Interviewer: The target is a DUF433 domain-containing protein from Enterobacterales, and its sequence is: MTPINKNIGEYDFTAEKRAGIITGTISGEFPDSDASLPLLPFSGTFVAPSVEEAINDITRQFPDIEPAIIDLLRDEMLRAGY
The starting binder, which serves as the first working design, is: NRPLTEEEREAVAYLKELFEEASDRALRRFGGNPAARRALRQLTEEVERAEGLPDALEEIIKILTRLHRLFQRLAAAQ

Backbone model:
Amino acid sequence: MTPINKNIGEYDFTAEKRAGIITGTISGEFPDSDASLPLLPFSGTFVAPSVEEAINDITRQFPDIEPAIIDLLRDEMLRAGY
Amino acid sequence: NRPLTEEEREAVAYLKELFEEASDRALRRFGGNPAARRALRQLTEEVERAEGLPDALEEIIKILTRLHRLFQRLAAAQ
Repeated sequence: MTPINKNIGEYDFTAEKRAGIITGTISGEFPDSDASLPLLPFSGTFVAPSVEEAINDITRQFPDIEPAIIDLLRDEMLRAGY
Repeated sequence: NRPLTEEEREAVAYLKELFEEASDRALRRFGGNPAARRALRQLTEEVERAEGLPDALEEIIKILTRLHRLFQRLAAAQ
């Protein structure tokens, strides 16, 4: 199975599918509501039995990730055959 | 109560590997916290009980997700 390790938007995204389980990480920095302040780092791990459930887990952990980026994450996993 | 397929058994085994790795990392970082140790022990017991269930795969995913959330909460409290 082809692992994913790339930047999508401003975020670092890793994923692999093994034994029917998708697992990976997403990390990056969220803009502060005050643009003059430092960005807020985040990192999270996800585990799921499908692309949709992985996206659900990512969205629950990090609701501030832009919907367009969520779409790109989904598309990347689907293109990899997940 | 049906037997697990070969694919489901492989998935459960992999999820247990992931759980053990994450639990070991949490113990190394937060093992001085008695509440963290208790929570990790409870999650381990839940994995062991779930392994015998027909929906073991779904249950262990939920338990591993709770471990990931516990890790995040402990890290944020430091």

Designer: Every structure and every effect on binding discussed here is computed, a sensible guess from a prediction model that no experiment has checked.

Interviewer: The first candidate has a single swap, L to K at position 64, in the binder's helix 3. How does it do?

Designer: It is far inferior by the score, so the working design stays as it is. L64 packs against the target's V47. With lysine there, the model finds no placement it trusts, so the new contacts can't be read. A likely reason is that a charged side chain is a poor partner for greasy V47.

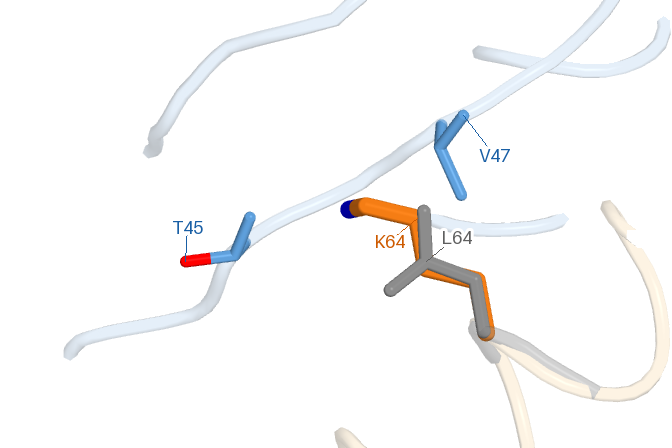
L64K, with the old side chain in gray, the new one in orange and the target's T45 and V47 in blue. Here and below, any dashes link polar atoms that lie close in one sampled model; the text follows the consensus of the predictions, so the two can differ.

Interviewer: The next candidate combines L to F at position 18, in helix 1, with L to Y at 57 and R to S at 69, both in helix 3.

Designer: It is predicted to bind far worse, and none of the swaps is kept. L18 and L57 only graze the target, at T23 and I21. R69 does more: it forms a salt bridge with the target's D57 and packs on Q61, despite sitting near another positive charge, the target's R60. Serine can't make that salt bridge, which may contribute, but the three swaps can't be separated and the new pose is unreliable.

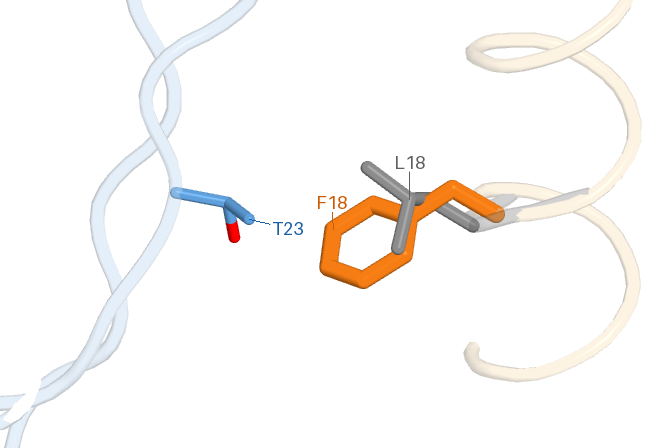
L18F beside the target's T23.

Interviewer: Now Y to P at position 14 and L to A at 15, both in helix 1, plus I to V at 61 in helix 3.

Designer: This one is expected to hurt badly, and the working design is unchanged. Y14 hydrogen-bonds to the target's E16 and packs on R18, A19 and I21. L15 also packs on I21, and I61 rests on P49. The model can't place the altered binder with confidence. Proline tends to disrupt a helix, so it is a plausible culprit, though nothing here isolates it.

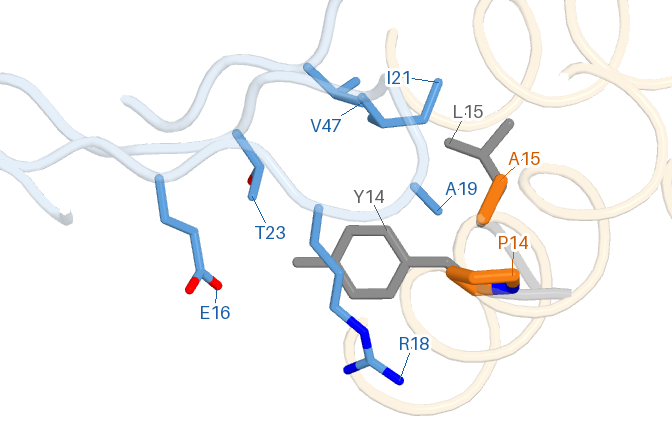
Y14P and L15A near the target's E16, R18, A19 and I21.

Interviewer: A candidate with A to Y at position 11, Y to K at 14 and R to L at 69?

Designer: Far inferior by the score, so it is dropped. A11 is a small residue packing on the target's I21, while Y14 and R69 hold the contacts already described. No dependable pose replaces them. Lysine at 14 would put a positive charge near the target's R18, and leucine at 69 has no charge to offer D57. Either could matter, and the share of each is unknown.

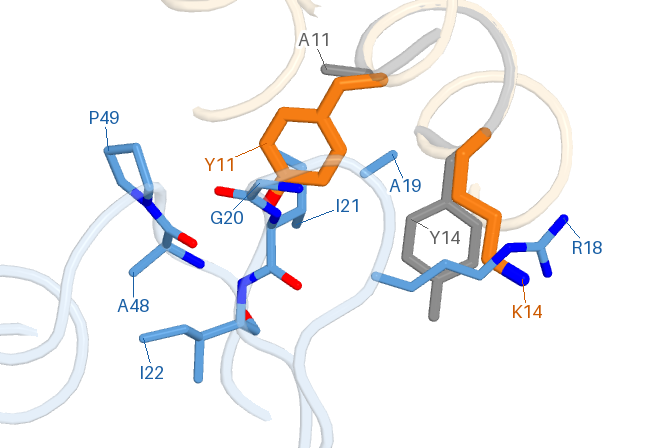
A11Y and Y14K around the target's R18, A19 and I21.

Interviewer: Position 64 again, this time L to F on its own.

Designer: The prediction is much worse binding, and leucine stays. The swap keeps the side chain greasy, yet the model loses its confident placement against V47. So being hydrophobic isn't enough here. Perhaps the bulkier ring doesn't fit the space that leucine fills.

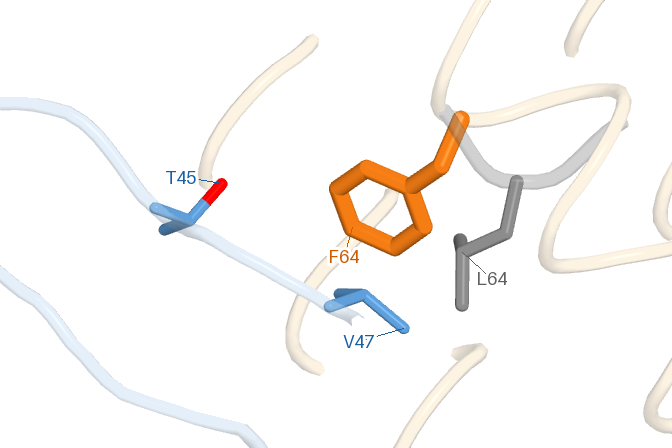
L64F beside the target's T45 and V47.

Interviewer: Next, A to I at position 11, Y to D at 14 and R to E at 69, all together.

Designer: That is expected to hurt a great deal, and the working design carries on unaltered. Before the swaps, A11 touches I21, Y14 bonds to E16 and R69 pairs with D57. Afterwards no contact can be trusted. Aspartate at 14 and glutamate at 69 would each bring a negative charge towards a negative target residue, a probable source of repulsion. What isoleucine adds to the problem can't be told.

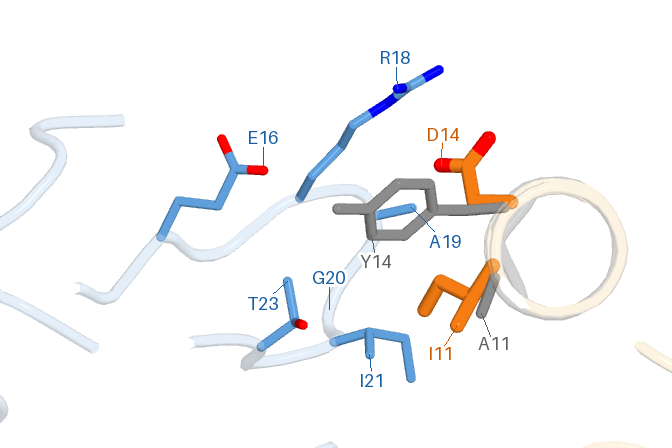
A11I and Y14D near the target's E16, R18, A19 and I21.

Interviewer: What about R to K at position 69, alone? The positive charge is kept.

Designer: Even so, it is far inferior by the score, and arginine remains. R69 pairs with the target's D57 and packs on Q61, and the model has no firm pose once lysine takes over. Charge alone therefore doesn't seem to satisfy this spot. Arginine's larger, flatter end group may be part of what counts.

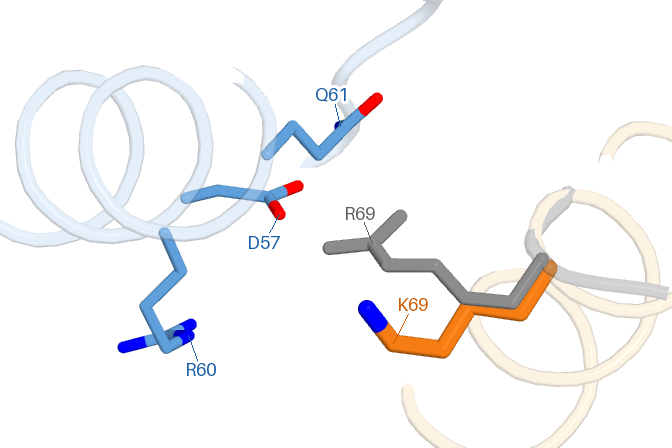
R69K beside the target's D57, R60 and Q61.

Interviewer: Three swaps in helix 3: L to I at position 64, T to Y at 65 and Q to T at 72.

Designer: The candidate is predicted to bind far worse and goes no further. L64 packs on V47, T65 barely reaches the same residue, and Q72 hydrogen-bonds to the target's Q61. None of these has a readable replacement. Threonine is shorter than glutamine and may not reach Q61, but the result belongs to the trio, not to any one member.

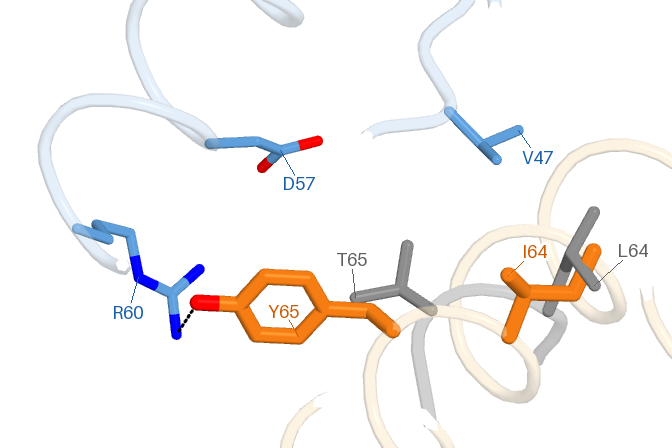
L64I and T65Y near the target's V47, D57 and R60.

Interviewer: Y to Q at position 14, L to W at 15 and L to W at 64?

Designer: Much worse by the score, with the working design untouched. Glutamine is polar but has no aromatic ring to lay on R18, A19 and I21 as Y14 does. The two tryptophans replace leucines that pack on I21 and V47, and they are far larger. Crowding is a fair suspicion, but without a confident pose it remains one.

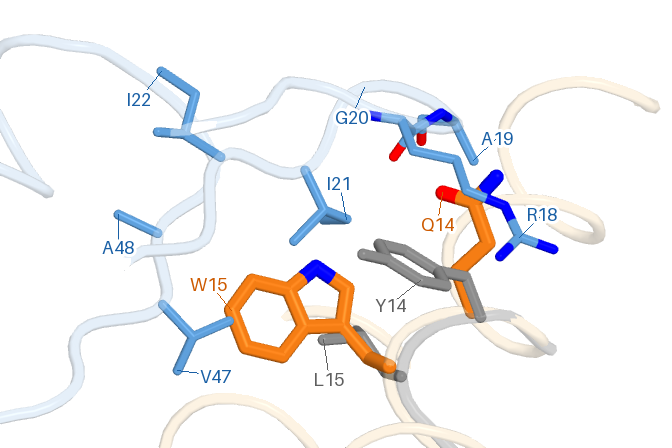
Y14Q and L15W around the target's R18, A19, I21 and V47.

Interviewer: This candidate has Y to W at position 14, E to Q at 17 and I to Y at 61.

Designer: It is expected to hurt severely, so nothing carries over. E17 forms a salt bridge with the target's R18, and neutral glutamine can't. Tryptophan at 14 is still aromatic but loses tyrosine's hydroxyl, and I61 gives up its place on P49 to a bigger ring. The predicted interface is no longer reliable, and the blame can't be divided.

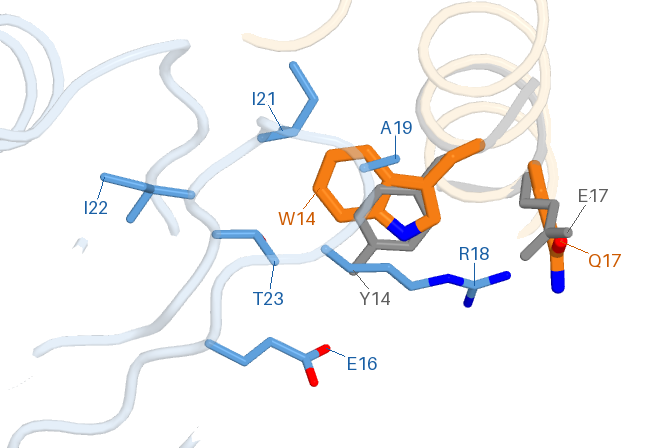
Y14W and E17Q near the target's E16, R18, A19 and I21.

Interviewer: Y to R at position 14, with nothing else changed.

Designer: Far worse binding is predicted, and tyrosine stays. Because this swap stands alone, it shows how much the model relies on position 14. Y14 combines a hydrogen bond to E16 with packing on R18, A19 and I21. Arginine has no aromatic ring and brings a positive charge close to R18, which probably costs more than any attraction to E16 returns.

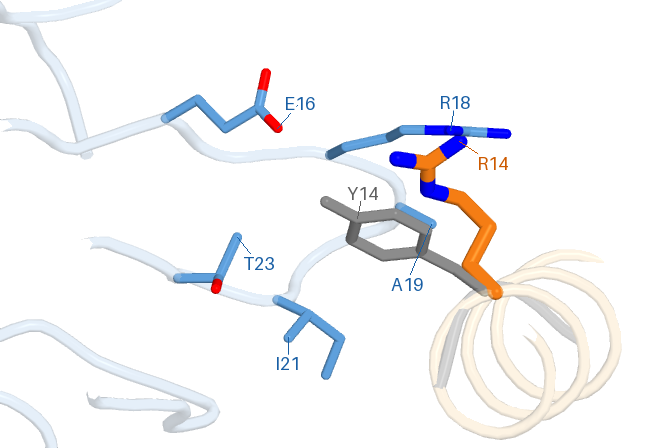
Y14R beside the target's E16, R18, A19 and I21.

Interviewer: Next is L to V at position 57, in helix 3, also alone.

Designer: It is far superior by the score and becomes the new working design. The contacts explain little of that: leucine and valine alike only skim the target's I21. The one recorded gain is nearby, where the binder's I61 now also packs on V47. The smaller side chain may let helix 3 settle a little differently, but that is a guess.

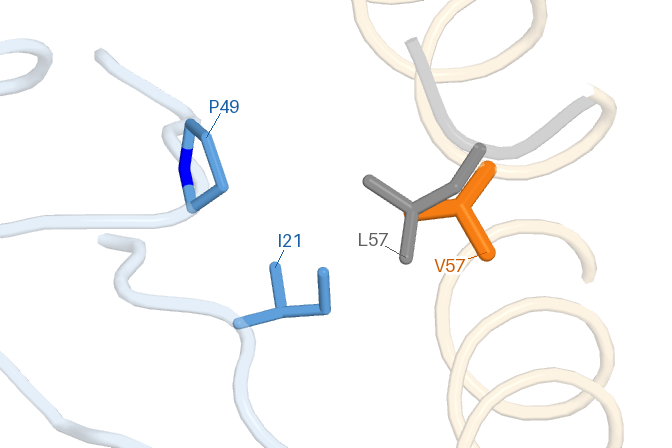
L57V near the target's I21 and P49.

Interviewer: With V57 in place, the next candidate has E to V at position 10, Y to W at 14 and E to D at 17.

Designer: This is predicted to bind far worse, and the working design keeps only its V57 swap. E10 hardly meets the target's A19, Y14 bonds to E16 and packs on R18 and I21, and E17 pairs with R18. Aspartate keeps the charge of glutamate but is shorter, so its reach may suffer. The pose is too uncertain to say which swap does the harm.

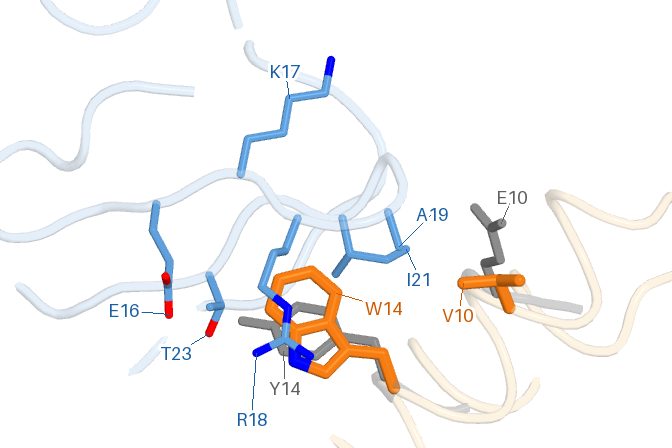
E10V and Y14W around the target's E16, R18, A19 and I21.

Interviewer: Now A to S at position 11, H to Y at 68 and A to K at 75.

Designer: The trio is superior by the score, a plain gain, and all three swaps join the working design. S11 still packs on I21 and adds a hydrogen bond to the backbone of the target's A19. Y68 keeps H68's packing on T45 and V47 and extends it to F42. K75, where alanine had no steady contact, forms a salt bridge with D34, hydrogen-bonds to S36 and packs on L40.

Elsewhere, Y14 packs on A19, while A22 and R25 reach F42. There are losses too: L18 leaves T23, and Q72 gives up hydrogen bonds to Q61 and to the backbone of S43. The new contacts plausibly outweigh those, but no single swap can claim the credit.

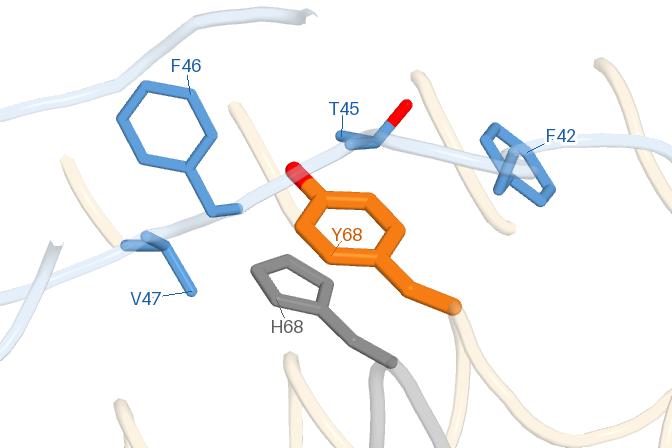
H68Y beside the target's F42, T45 and V47.

Interviewer: P to A at position 34, in helix 2, with I to V at 61 and F to Y at 71 in helix 3?

Designer: It is predicted to bind worse, so the working design stands. Position 34 has no steady target contact before or after. V61 keeps V47 and P49 but loses A48, and Y71 no longer packs on P41 as F71 does. Y14's bond to E16, L67's packing on F42 and Q72's on L40 also vanish. Tyrosine's added polarity may suit P41 less well, though the swaps are tested together.

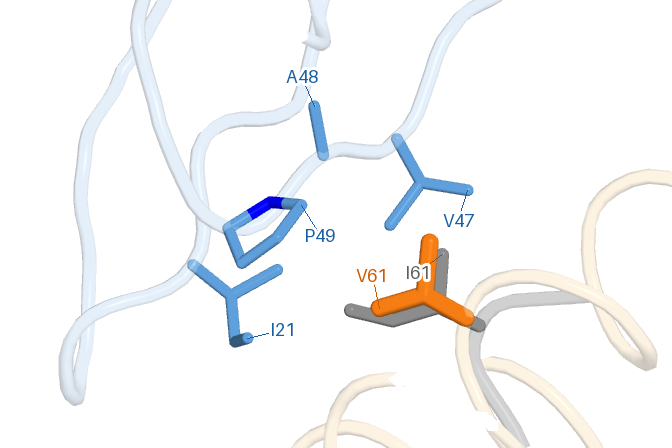
I61V near the target's V47, A48 and P49.

Interviewer: A single swap in helix 1, K to M at position 16.

Designer: Inferior by the score, and lysine is kept. Neither side chain has a steady contact with the target. The only recorded change is distant: L67 stops packing on the target's F42. That doesn't really explain the result, so the cause stays open.

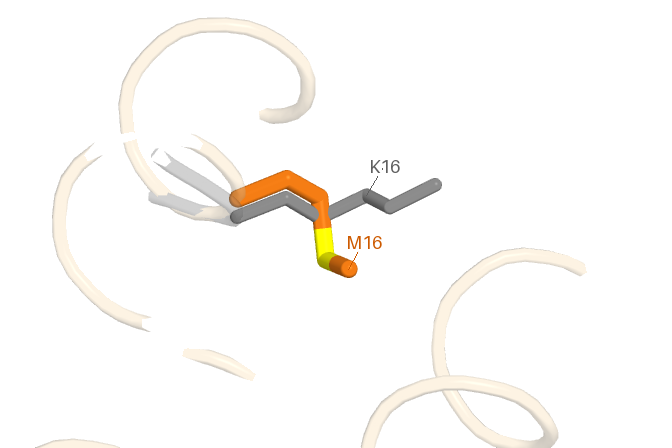
K16M, with no target residue close enough to be drawn.

Interviewer: E to F at position 10, L to M at 15 and T to M at 65, as a set.

Designer: The set is expected to hurt badly, and none of it is retained. L15 packs on I21, whereas E10 only brushes A19 and T65 only brushes V47 and D57. With the swaps in, the model is unsure where the binder sits. All three new side chains are hydrophobic, but the contacts don't reveal which one is at fault.

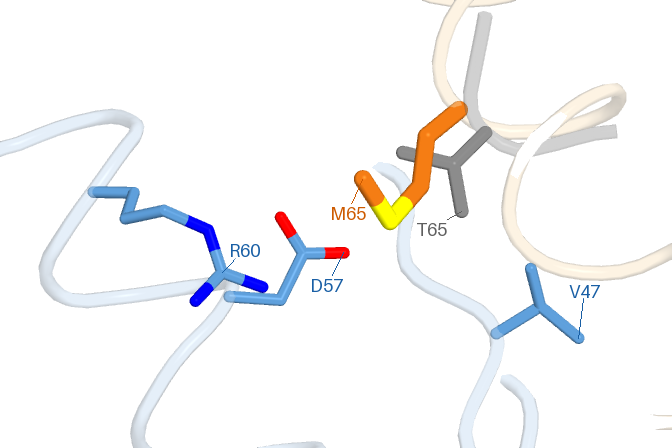
T65M beside the target's V47, D57 and R60.

Interviewer: I to V at position 61 comes back, this time by itself.

Designer: Worse binding is predicted, and isoleucine stays. V61 still packs on V47 and P49 but loses A48, which fits a side chain one carbon smaller. Around it, Q72 trades L40 for F42, and L67 loses F42. So this swap is unfavorable by itself, whatever its companions did earlier.

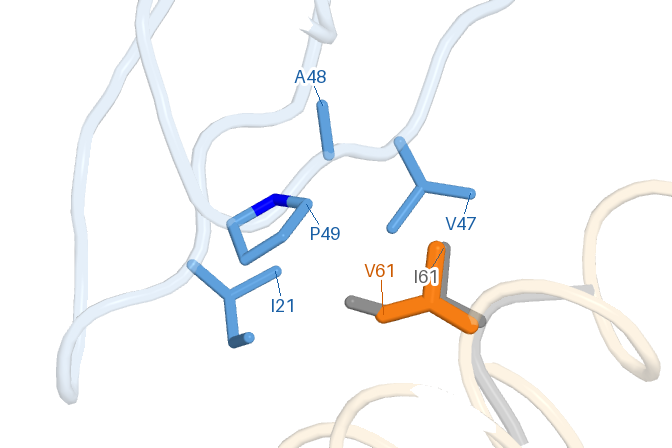
I61V, on its own, near the target's V47, A48 and P49.

Interviewer: And S to D at position 11, alone?

Designer: Far inferior by the score, leaving the working design as it was. S11 hydrogen-bonds to the backbone of A19 and packs on I21. Aspartate is also small and polar, but it carries a negative charge, and the confident pose is gone. The charge beside greasy I21 is the likeliest problem.

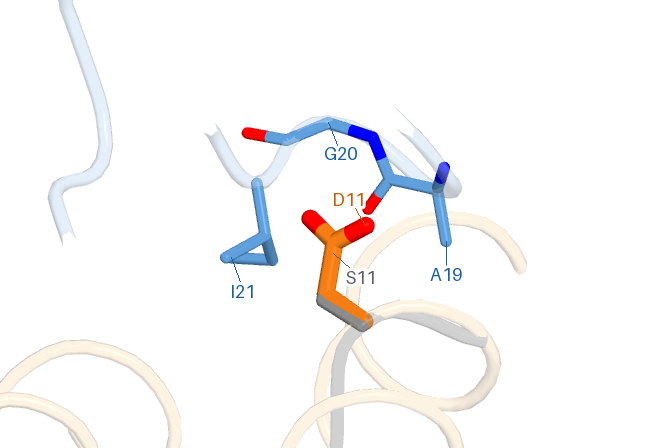
S11D beside the target's A19 and I21.

Interviewer: Which design stands at the end?

Designer: The working design with S11, V57, Y68 and K75. It is predicted to bind far better than the starting binder, with a confident interface. Its sequence is: NRPLTEEERESVAYLKELFEEASDRALRRFGGNPAARRALRQLTEEVERAEGLPDAVEEIIKILTRLYRLFQRLKAAQ

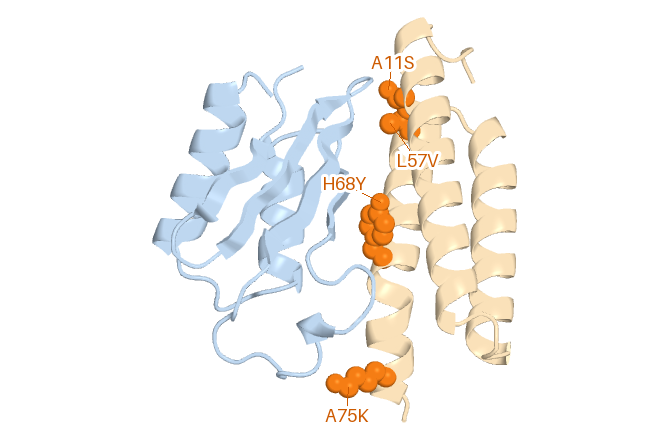
The whole final complex, with the target in pale blue, the binder in pale orange and the side chains that differ from the start as orange spheres.

Interviewer: So what does this target want from a binder?

Designer: The predictions favor two helices with distinct jobs. On helix 1, position 14 wants tyrosine, for E16, R18, A19 and I21. Arginine fails there alone, and every other replacement fails in company. Position 11 favors something small and uncharged by I21: alanine and serine both work, aspartate doesn't. L15 on I21 and E17 paired with R18 look worth keeping, though their replacements are never tested singly.

On helix 3, position 64 wants leucine against V47, not lysine or phenylalanine. Position 61 prefers isoleucine to valine, and 57 prefers valine to leucine, for reasons the contacts leave unclear. Position 69 wants arginine. Even lysine is predicted to fail, although in the final model R69 bonds to the backbone of T45 and packs on Q61 rather than pairing with D57.

Tyrosine at 68, over F42, T45 and V47, and lysine at 75, by D34, S36 and L40, look promising, but they arrive together with S11. What the predictions advise against is charge pressed onto I21 or V47, extra bulk at 64, and any casual replacement of Y14 or R69.